A phenylalanine on a helix near the C-terminus offers a broad, greasy ring among acidic neighbours. It belongs to our target, a phage baseplate plug family protein from Desulfovibrio, or possibly one domain of it. The binder is a nanobody of 121 residues.

Target: MLELPLEATVNQEFLVTLGEQDCTVALYQRGAGMYLDLRVGGVTVCQGAICQPGIGIIQAATDTFEGQLYMLDERSRPDQQQAPQWTGLGTRWRLYWLTPEEVDEVETANFEAALNG

Starting nanobody: QVQLVESGGGLVQAGGSLRLSCAASGYTSSVRVYGWFRQAPGKEREGVAAMFVRTGVTLYADSVKGRFTISRDKGKNTVYLQMDSLKPEDTATYYCAAATNFDLFGGDSHWGQGTQVTVSS

This is the structural model for those sequences.
């Protein structure tokens, strides 16, 4: 799991290498919503994806991006997660990339619990 | 879109075996997990088995572990459920399902029409 360093600003765009993927990430707040755009090697993967705490940001099926992005509220309990605000980016709200292996591990555990819960 | 068609259901004696097939077509390259679910009359739909496409990891409901095997023929885009040592309590309509977001239980999963399995005592 890799943290993407964020600045506390309303808009930011940065390059980051996630595994072997050269990515351009834009993160911006519009009204109450925090949104993310992702390109991999210049190919658009998503635009305007809502960043909900603890929910995978990349919801559409894609062959272009491996892994998943998560925005987590580091201050709150798991059942009290709050929507991100630009003033808390990089401190309260942090952005993480999970590798495909890490996503598979998380989803496998979630599935086994649902299957036998 | 992904389309799923189940086959292989039928009537079988307790202790017998049956193999269900699920032919997948459409945009199958985006599927992350395949699964089998079942629903008996008057009961809620329950998960039976799943296979994660990238890792090949298989998961089973406790009630079927050791008796059922999920497998996939990569070349034919077909998922199987081998059911051995069948019991009357395995009687249900069996559904094949696929998800592109790992969430077979969610509303965005794709489902077949179902195939009936009846196990007589």

Structures and effects on binding alike come from computation, so treat them as plausible estimates that nobody has measured. Numbering runs sequentially along each chain, without an antibody scheme.

That phenylalanine is target F111. At the start, binder A50, F52 and L59 of CDR2 and L104 and F105 of CDR3 surround it, while binder R54 forms salt bridges with target E101 and D104. Every round mutates the current lead, initially this design.

Problem: Round 1 makes V33G in CDR1. What follows from removing this side chain?

Solution: The modelled interface deteriorates. V33 has no steady target contact, yet the variant cannot be placed reliably, so the contacts offer no explanation.

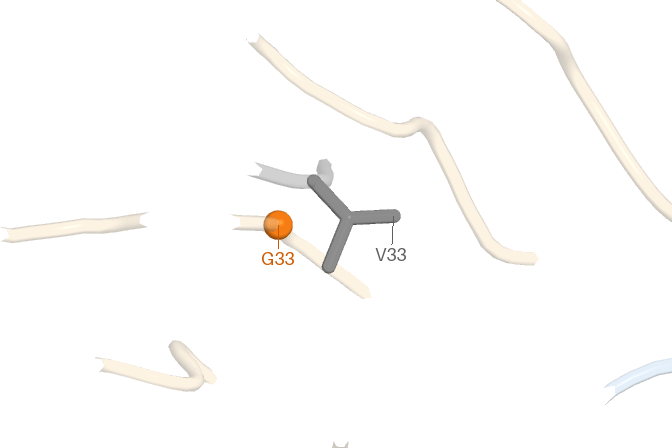
V33G, with no target residue near enough to draw; close-ups show old side chains gray, new ones orange and target residues blue. Here and below, any dashes link polar atoms that lie close in one sampled model; only those that persist from model to model count as bonds in the text.

Problem: What do A50S and L59V do to CDR2 in round 2?

Solution: They are predicted to weaken binding. Both original residues touch target F111, and L59 also reaches T108 and E112. The variant's pose is uncertain; added polarity or shorter reach could be responsible.

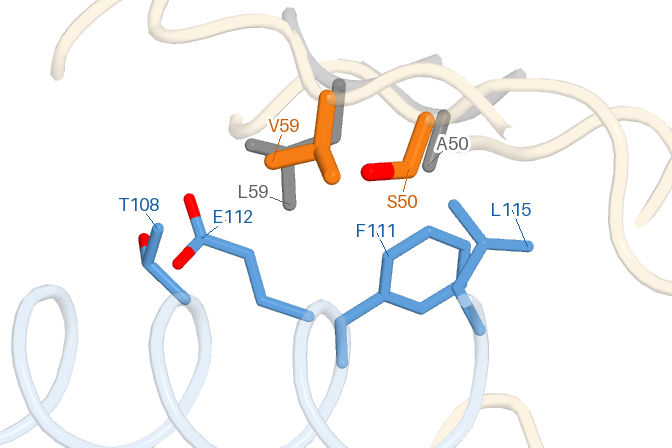
A50S and L59V near target T108, F111, E112 and L115.

Problem: Round 3 enlarges A50 and, in CDR3, T100. How do A50M and T100L fare?

Solution: The pair is predicted to be deleterious. A50 lies against target F111 and T100 against target A61. Crowding is conceivable at either, but no dependable pose emerges.

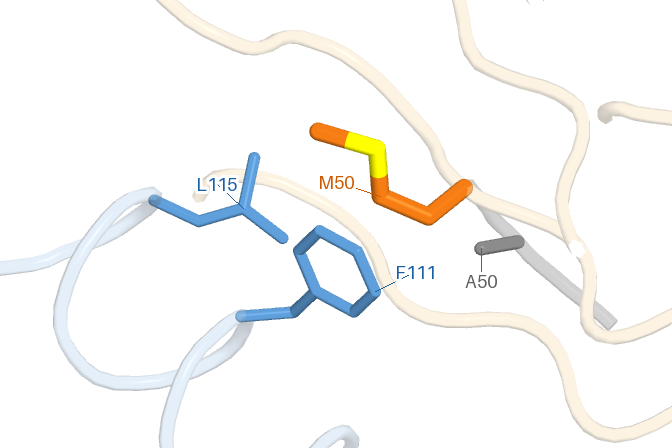
A50M beside target F111 and L115.

Problem: What happens with F105I in round 4?

Solution: The modelled interface deteriorates, leaving no clear arrangement. A branched isoleucine may cover target F111 and A114 less well than the flat ring does.

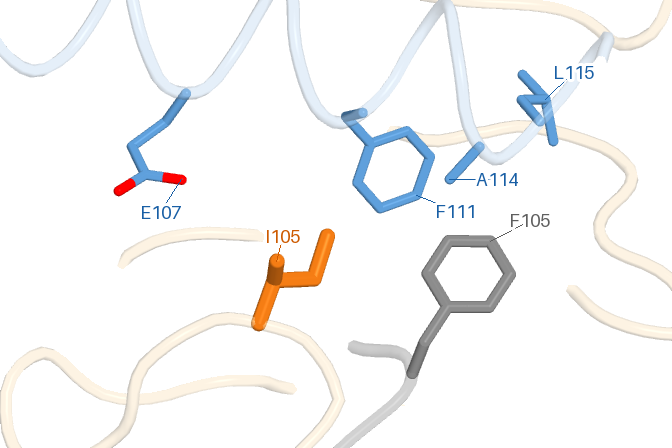
F105I overlaid on the earlier pose, near target F111 and A114.

Problem: Round 5 combines S29E in CDR1 with L59F. What is the effect?

Solution: Binding is predicted to weaken, and the placement becomes doubtful. S29 has no regular partner, whereas L59 sits against the target helix. We cannot separate the new charge from the new bulk.

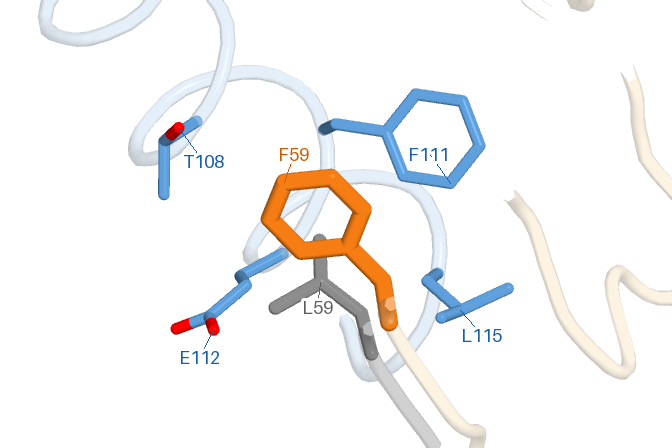
L59F facing target T108, F111, E112 and L115.

Problem: What does one added hydroxyl, F105Y, do in round 6?

Solution: The modelled interface improves, making this the current lead. Tyrosine keeps the contacts with target F111 and A114. Comparison with isoleucine suggests that the ring matters, though no new contact explains the gain.

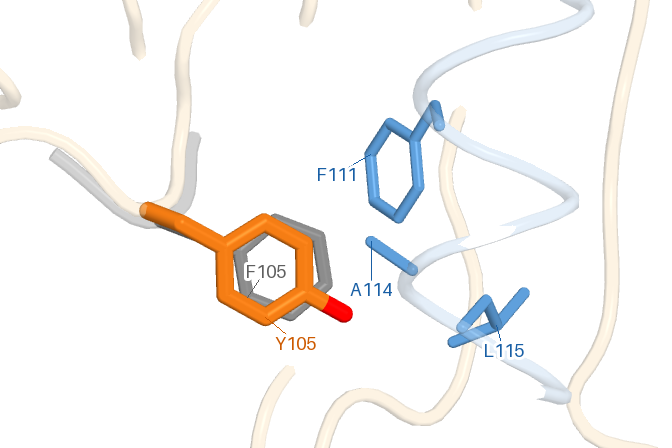
F105Y beside target F111, A114 and L115.

Problem: How does R32L in CDR1 fare in round 7?

Solution: It is predicted to be strongly deleterious, with no credible pose. R32 only grazes target T62, too little to explain this, although its positive charge may suit the acidic surface nearby.

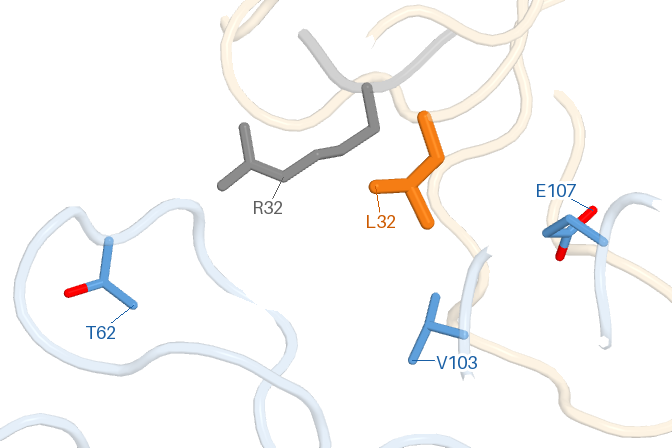
R32L near target T62, V103 and E107.

Problem: Round 8 introduces F52A and L59N. What becomes of the interface?

Solution: The modelled interface deteriorates sharply and the pose is unresolved. Together F52 and L59 cover target E107, T108, F111 and E112, so the pair probably removes too much nonpolar surface.

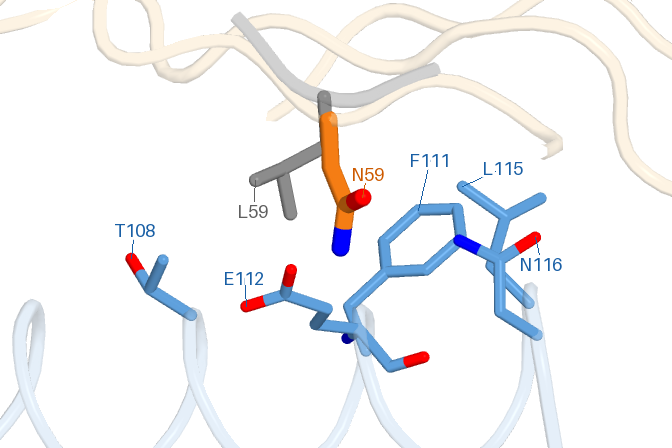
L59N overlaid on the earlier pose, near target T108, F111 and E112.

Problem: Round 9 swaps isomers with L104I. Does it matter?

Solution: It is predicted to weaken binding. L104 rests on target F111, and the variant finds no convincing placement. Branching closer to the backbone may fit poorly in this arrangement.

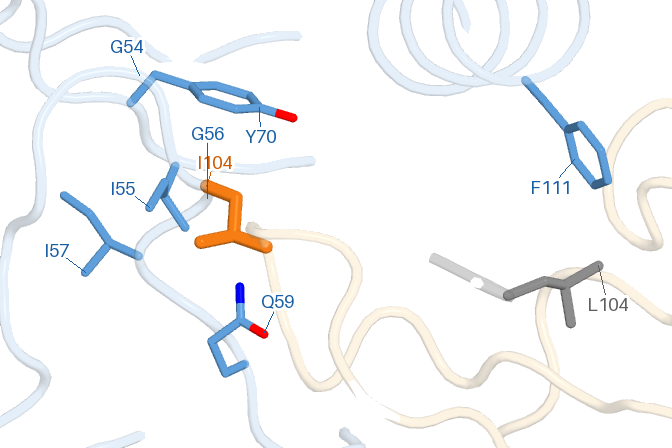
L104I overlaid on the earlier pose, near target G54, Y70 and F111.

Problem: What about S29N in round 10?

Solution: It is predicted to be neutral, and the current lead stays. Serine just brushes target D63 and asparagine has no lasting partner, as befits a peripheral position.

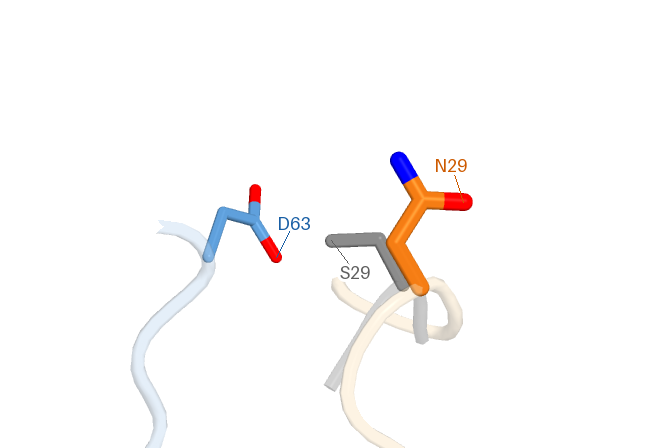
S29N near target D63.

Problem: Round 11 puts a positive charge into CDR2 with F52R. What results?

Solution: The modelled interface deteriorates severely, with no settled pose. Although target E107 is close, flexible arginine presumably cannot replace a ring lying across E107, T108 and F111.

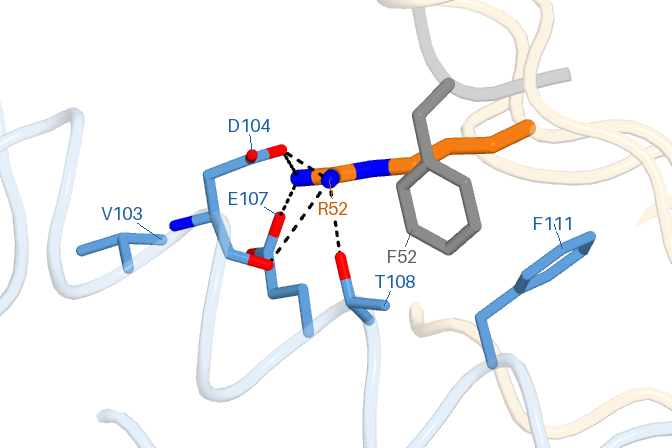
F52R near target D104, E107, T108 and F111.

Problem: Round 12 takes a charge out of CDR2 with R54Q. What results now?

Solution: Binding is predicted to weaken greatly, and the pose becomes unreliable. Neutral glutamine cannot make arginine's salt bridges to target E101 and D104, the likely cause.

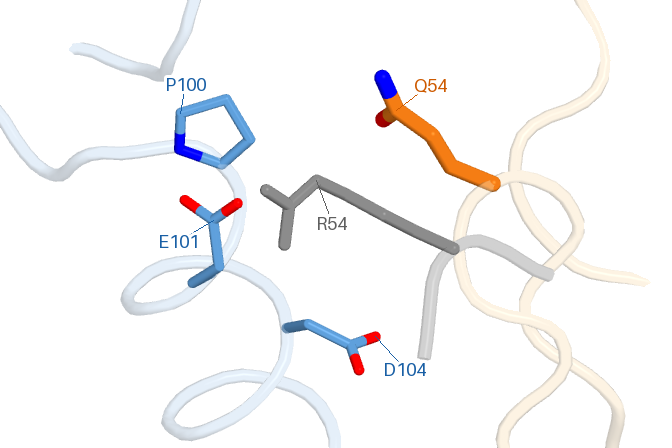
R54Q beside target P100, E101 and D104.

Problem: How do F52H and L104I behave together in round 13?

Solution: They are predicted to strengthen binding and are carried forward. The pose shifts. H52 gives up phenylalanine's packing, instead touching target D104 and hydrogen-bonding to E107. I104 moves from target F111 to G54, Y70 and L72, with hydrogen bonds involving backbone to G54 and N110.

Binder R32 gains a salt bridge to target E107, and binder F102 pairs its backbone with target G56, while R54 loses target P100 and E101. Since L104I alone was unfavorable, its value seems to depend on context; F52H is untested alone.

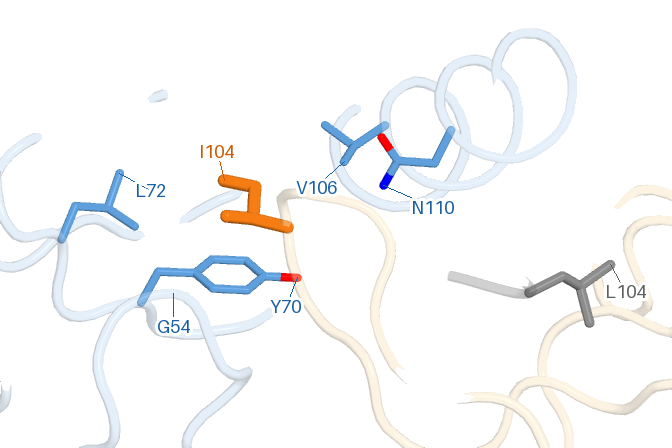
L104I with the old binder overlaid on the new pose, near target G54, Y70, L72 and N110.

Problem: What do A50V and Y105R bring in round 14?

Solution: The modelled interface deteriorates heavily, leaving the pose in doubt. A50 touches target F111, and Y105 now lies on target P78 and Q81. Either crowding or the lost ring could be to blame.

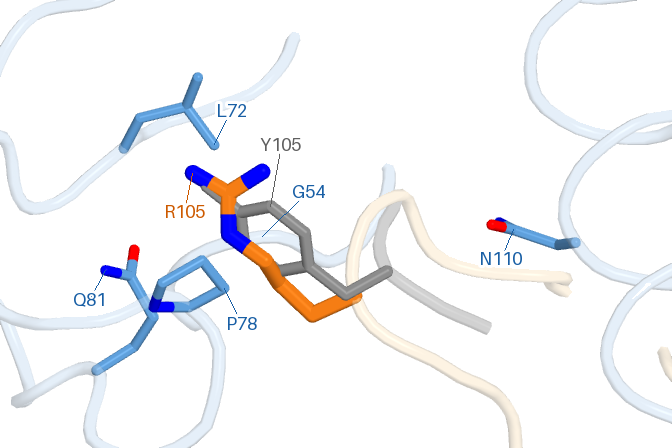
Y105R near target G54, L72, P78 and Q81.

Problem: Round 15 joins V33G with F102Y in CDR3. What is the outcome?

Solution: The pair is predicted to be beneficial and enters the current lead. Y102 keeps the backbone pairing with target G56, adds a backbone-mediated hydrogen bond to Y70 and touches V103. G33 largely gives up valine's contact with target F111, while binder H52 reaches F111 and framework F37 reaches target A114. Glycine may make room in this pose, but neither mutation is isolated here.

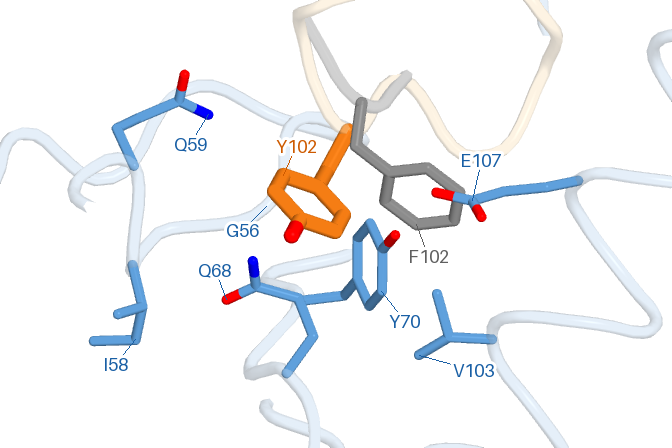
F102Y among target G56, Q68, Y70 and V103.

Problem: Round 16 makes D108F in CDR3. How does a ring compare with an acid?

Solution: The modelled interface improves, and we keep the mutation. Aspartate has no steady contact, whereas phenylalanine settles on target F111 and A114, plausibly burying more nonpolar surface. Binder R32 adds a salt bridge to target D104, F37 reaches target L115, and N101 hydrogen-bonds to target Q59, although I104 loses target L72.

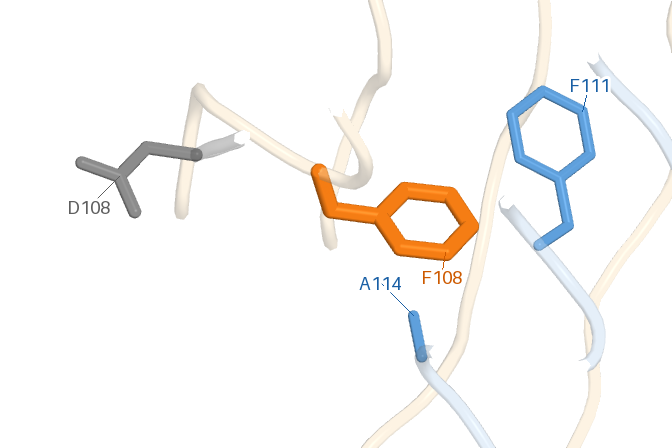
D108F with the old binder overlaid on the new pose, beside target F111 and A114.

Problem: What follows from H52Y and Y105L in round 17?

Solution: They are predicted to weaken binding greatly. Y52 hydrogen-bonds to target D104 instead of E107. L105 leaves target G54, L72, P78 and Q81 for Y70, V106 and E107. Binder R32 loses its D104 salt bridge, and F37 loses target A114 and L115. The new contacts apparently do not compensate.

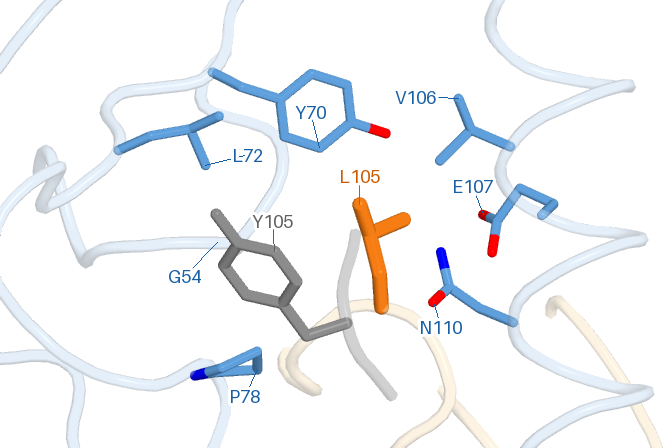
Y105L near target Y70, L72, P78, V106 and E107.

Problem: Round 18 restores two starting residues through H52F and F108D. What happens?

Solution: This is predicted to be highly deleterious, with no trustworthy pose. Phenylalanine cannot make histidine's hydrogen bond to target E107, and aspartate removes the ring from target F111 and A114. Both losses may contribute.

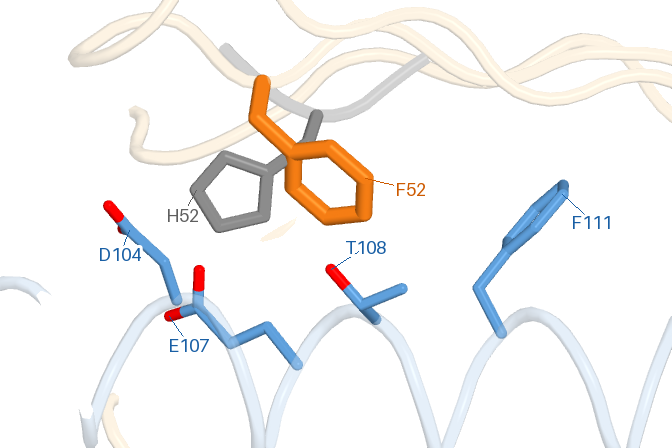
H52F near target D104, E107, T108 and F111.

Problem: How do L59I and, in CDR3, N101L fare in round 19?

Solution: They are predicted to be neutral and are not kept. I59 retains target F111 and E112 and adds L115. L101 keeps the hydrogen bond to target Q59, packs against it and pairs backbones with G56. More contacts do not guarantee a gain.

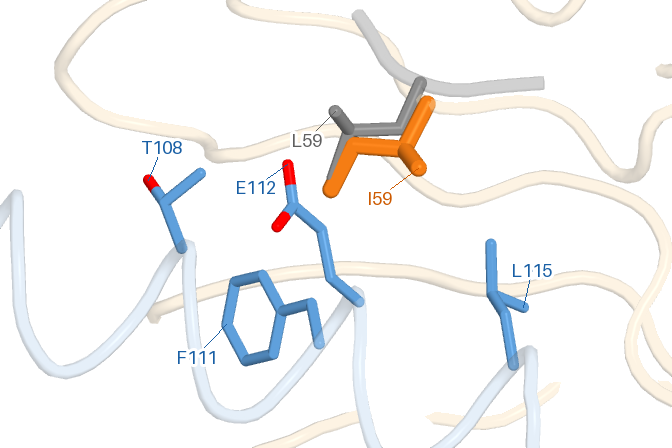
L59I beside target F111, E112 and L115.

The best design is therefore that of round 16, carrying V33G, F52H, F102Y, L104I, F105Y and D108F. Its modelled interface is confident and far better than the starting one.

Final nanobody: QVQLVESGGGLVQAGGSLRLSCAASGYTSSVRGYGWFRQAPGKEREGVAAMHVRTGVTLYADSVKGRFTISRDKGKNTVYLQMDSLKPEDTATYYCAAATNYDIYGGFSHWGQGTQVTVSS

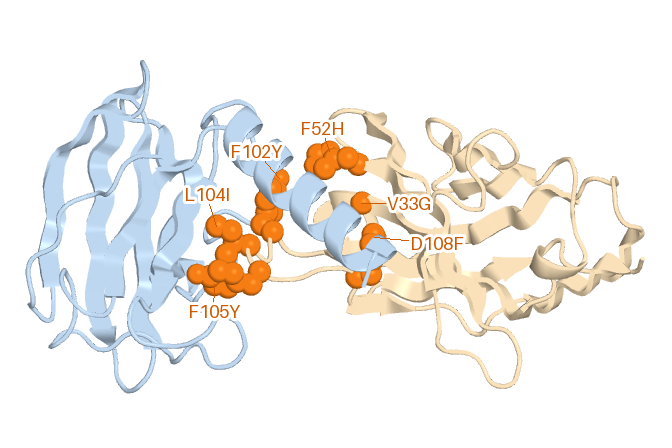
The final complex, with target pale blue, binder pale orange and changed side chains as orange spheres.

What does this target want? The predictions favor nonpolar cover for its F111, A114 and L115, supplied by binder F108, F37, L59 and a small A50. For the acidic target D104 and E107, they favor arginines at binder 32 and 54 and a compact, hydrogen-bonding histidine at 52. Along the target's G54 to G56 loop and Y70, they favor backbone pairing from binder Y102 and I104, with an aromatic Y105 reaching target P78 and Q81.

They argue against removing either arginine, putting arginine at binder 52 or an acid at 108, and losing the ring at 105. Enlarging binder 50 also looks risky, though it is only tested in pairs. Finally, a mutation disfavored alone may be worth revisiting with a new partner or a new pose.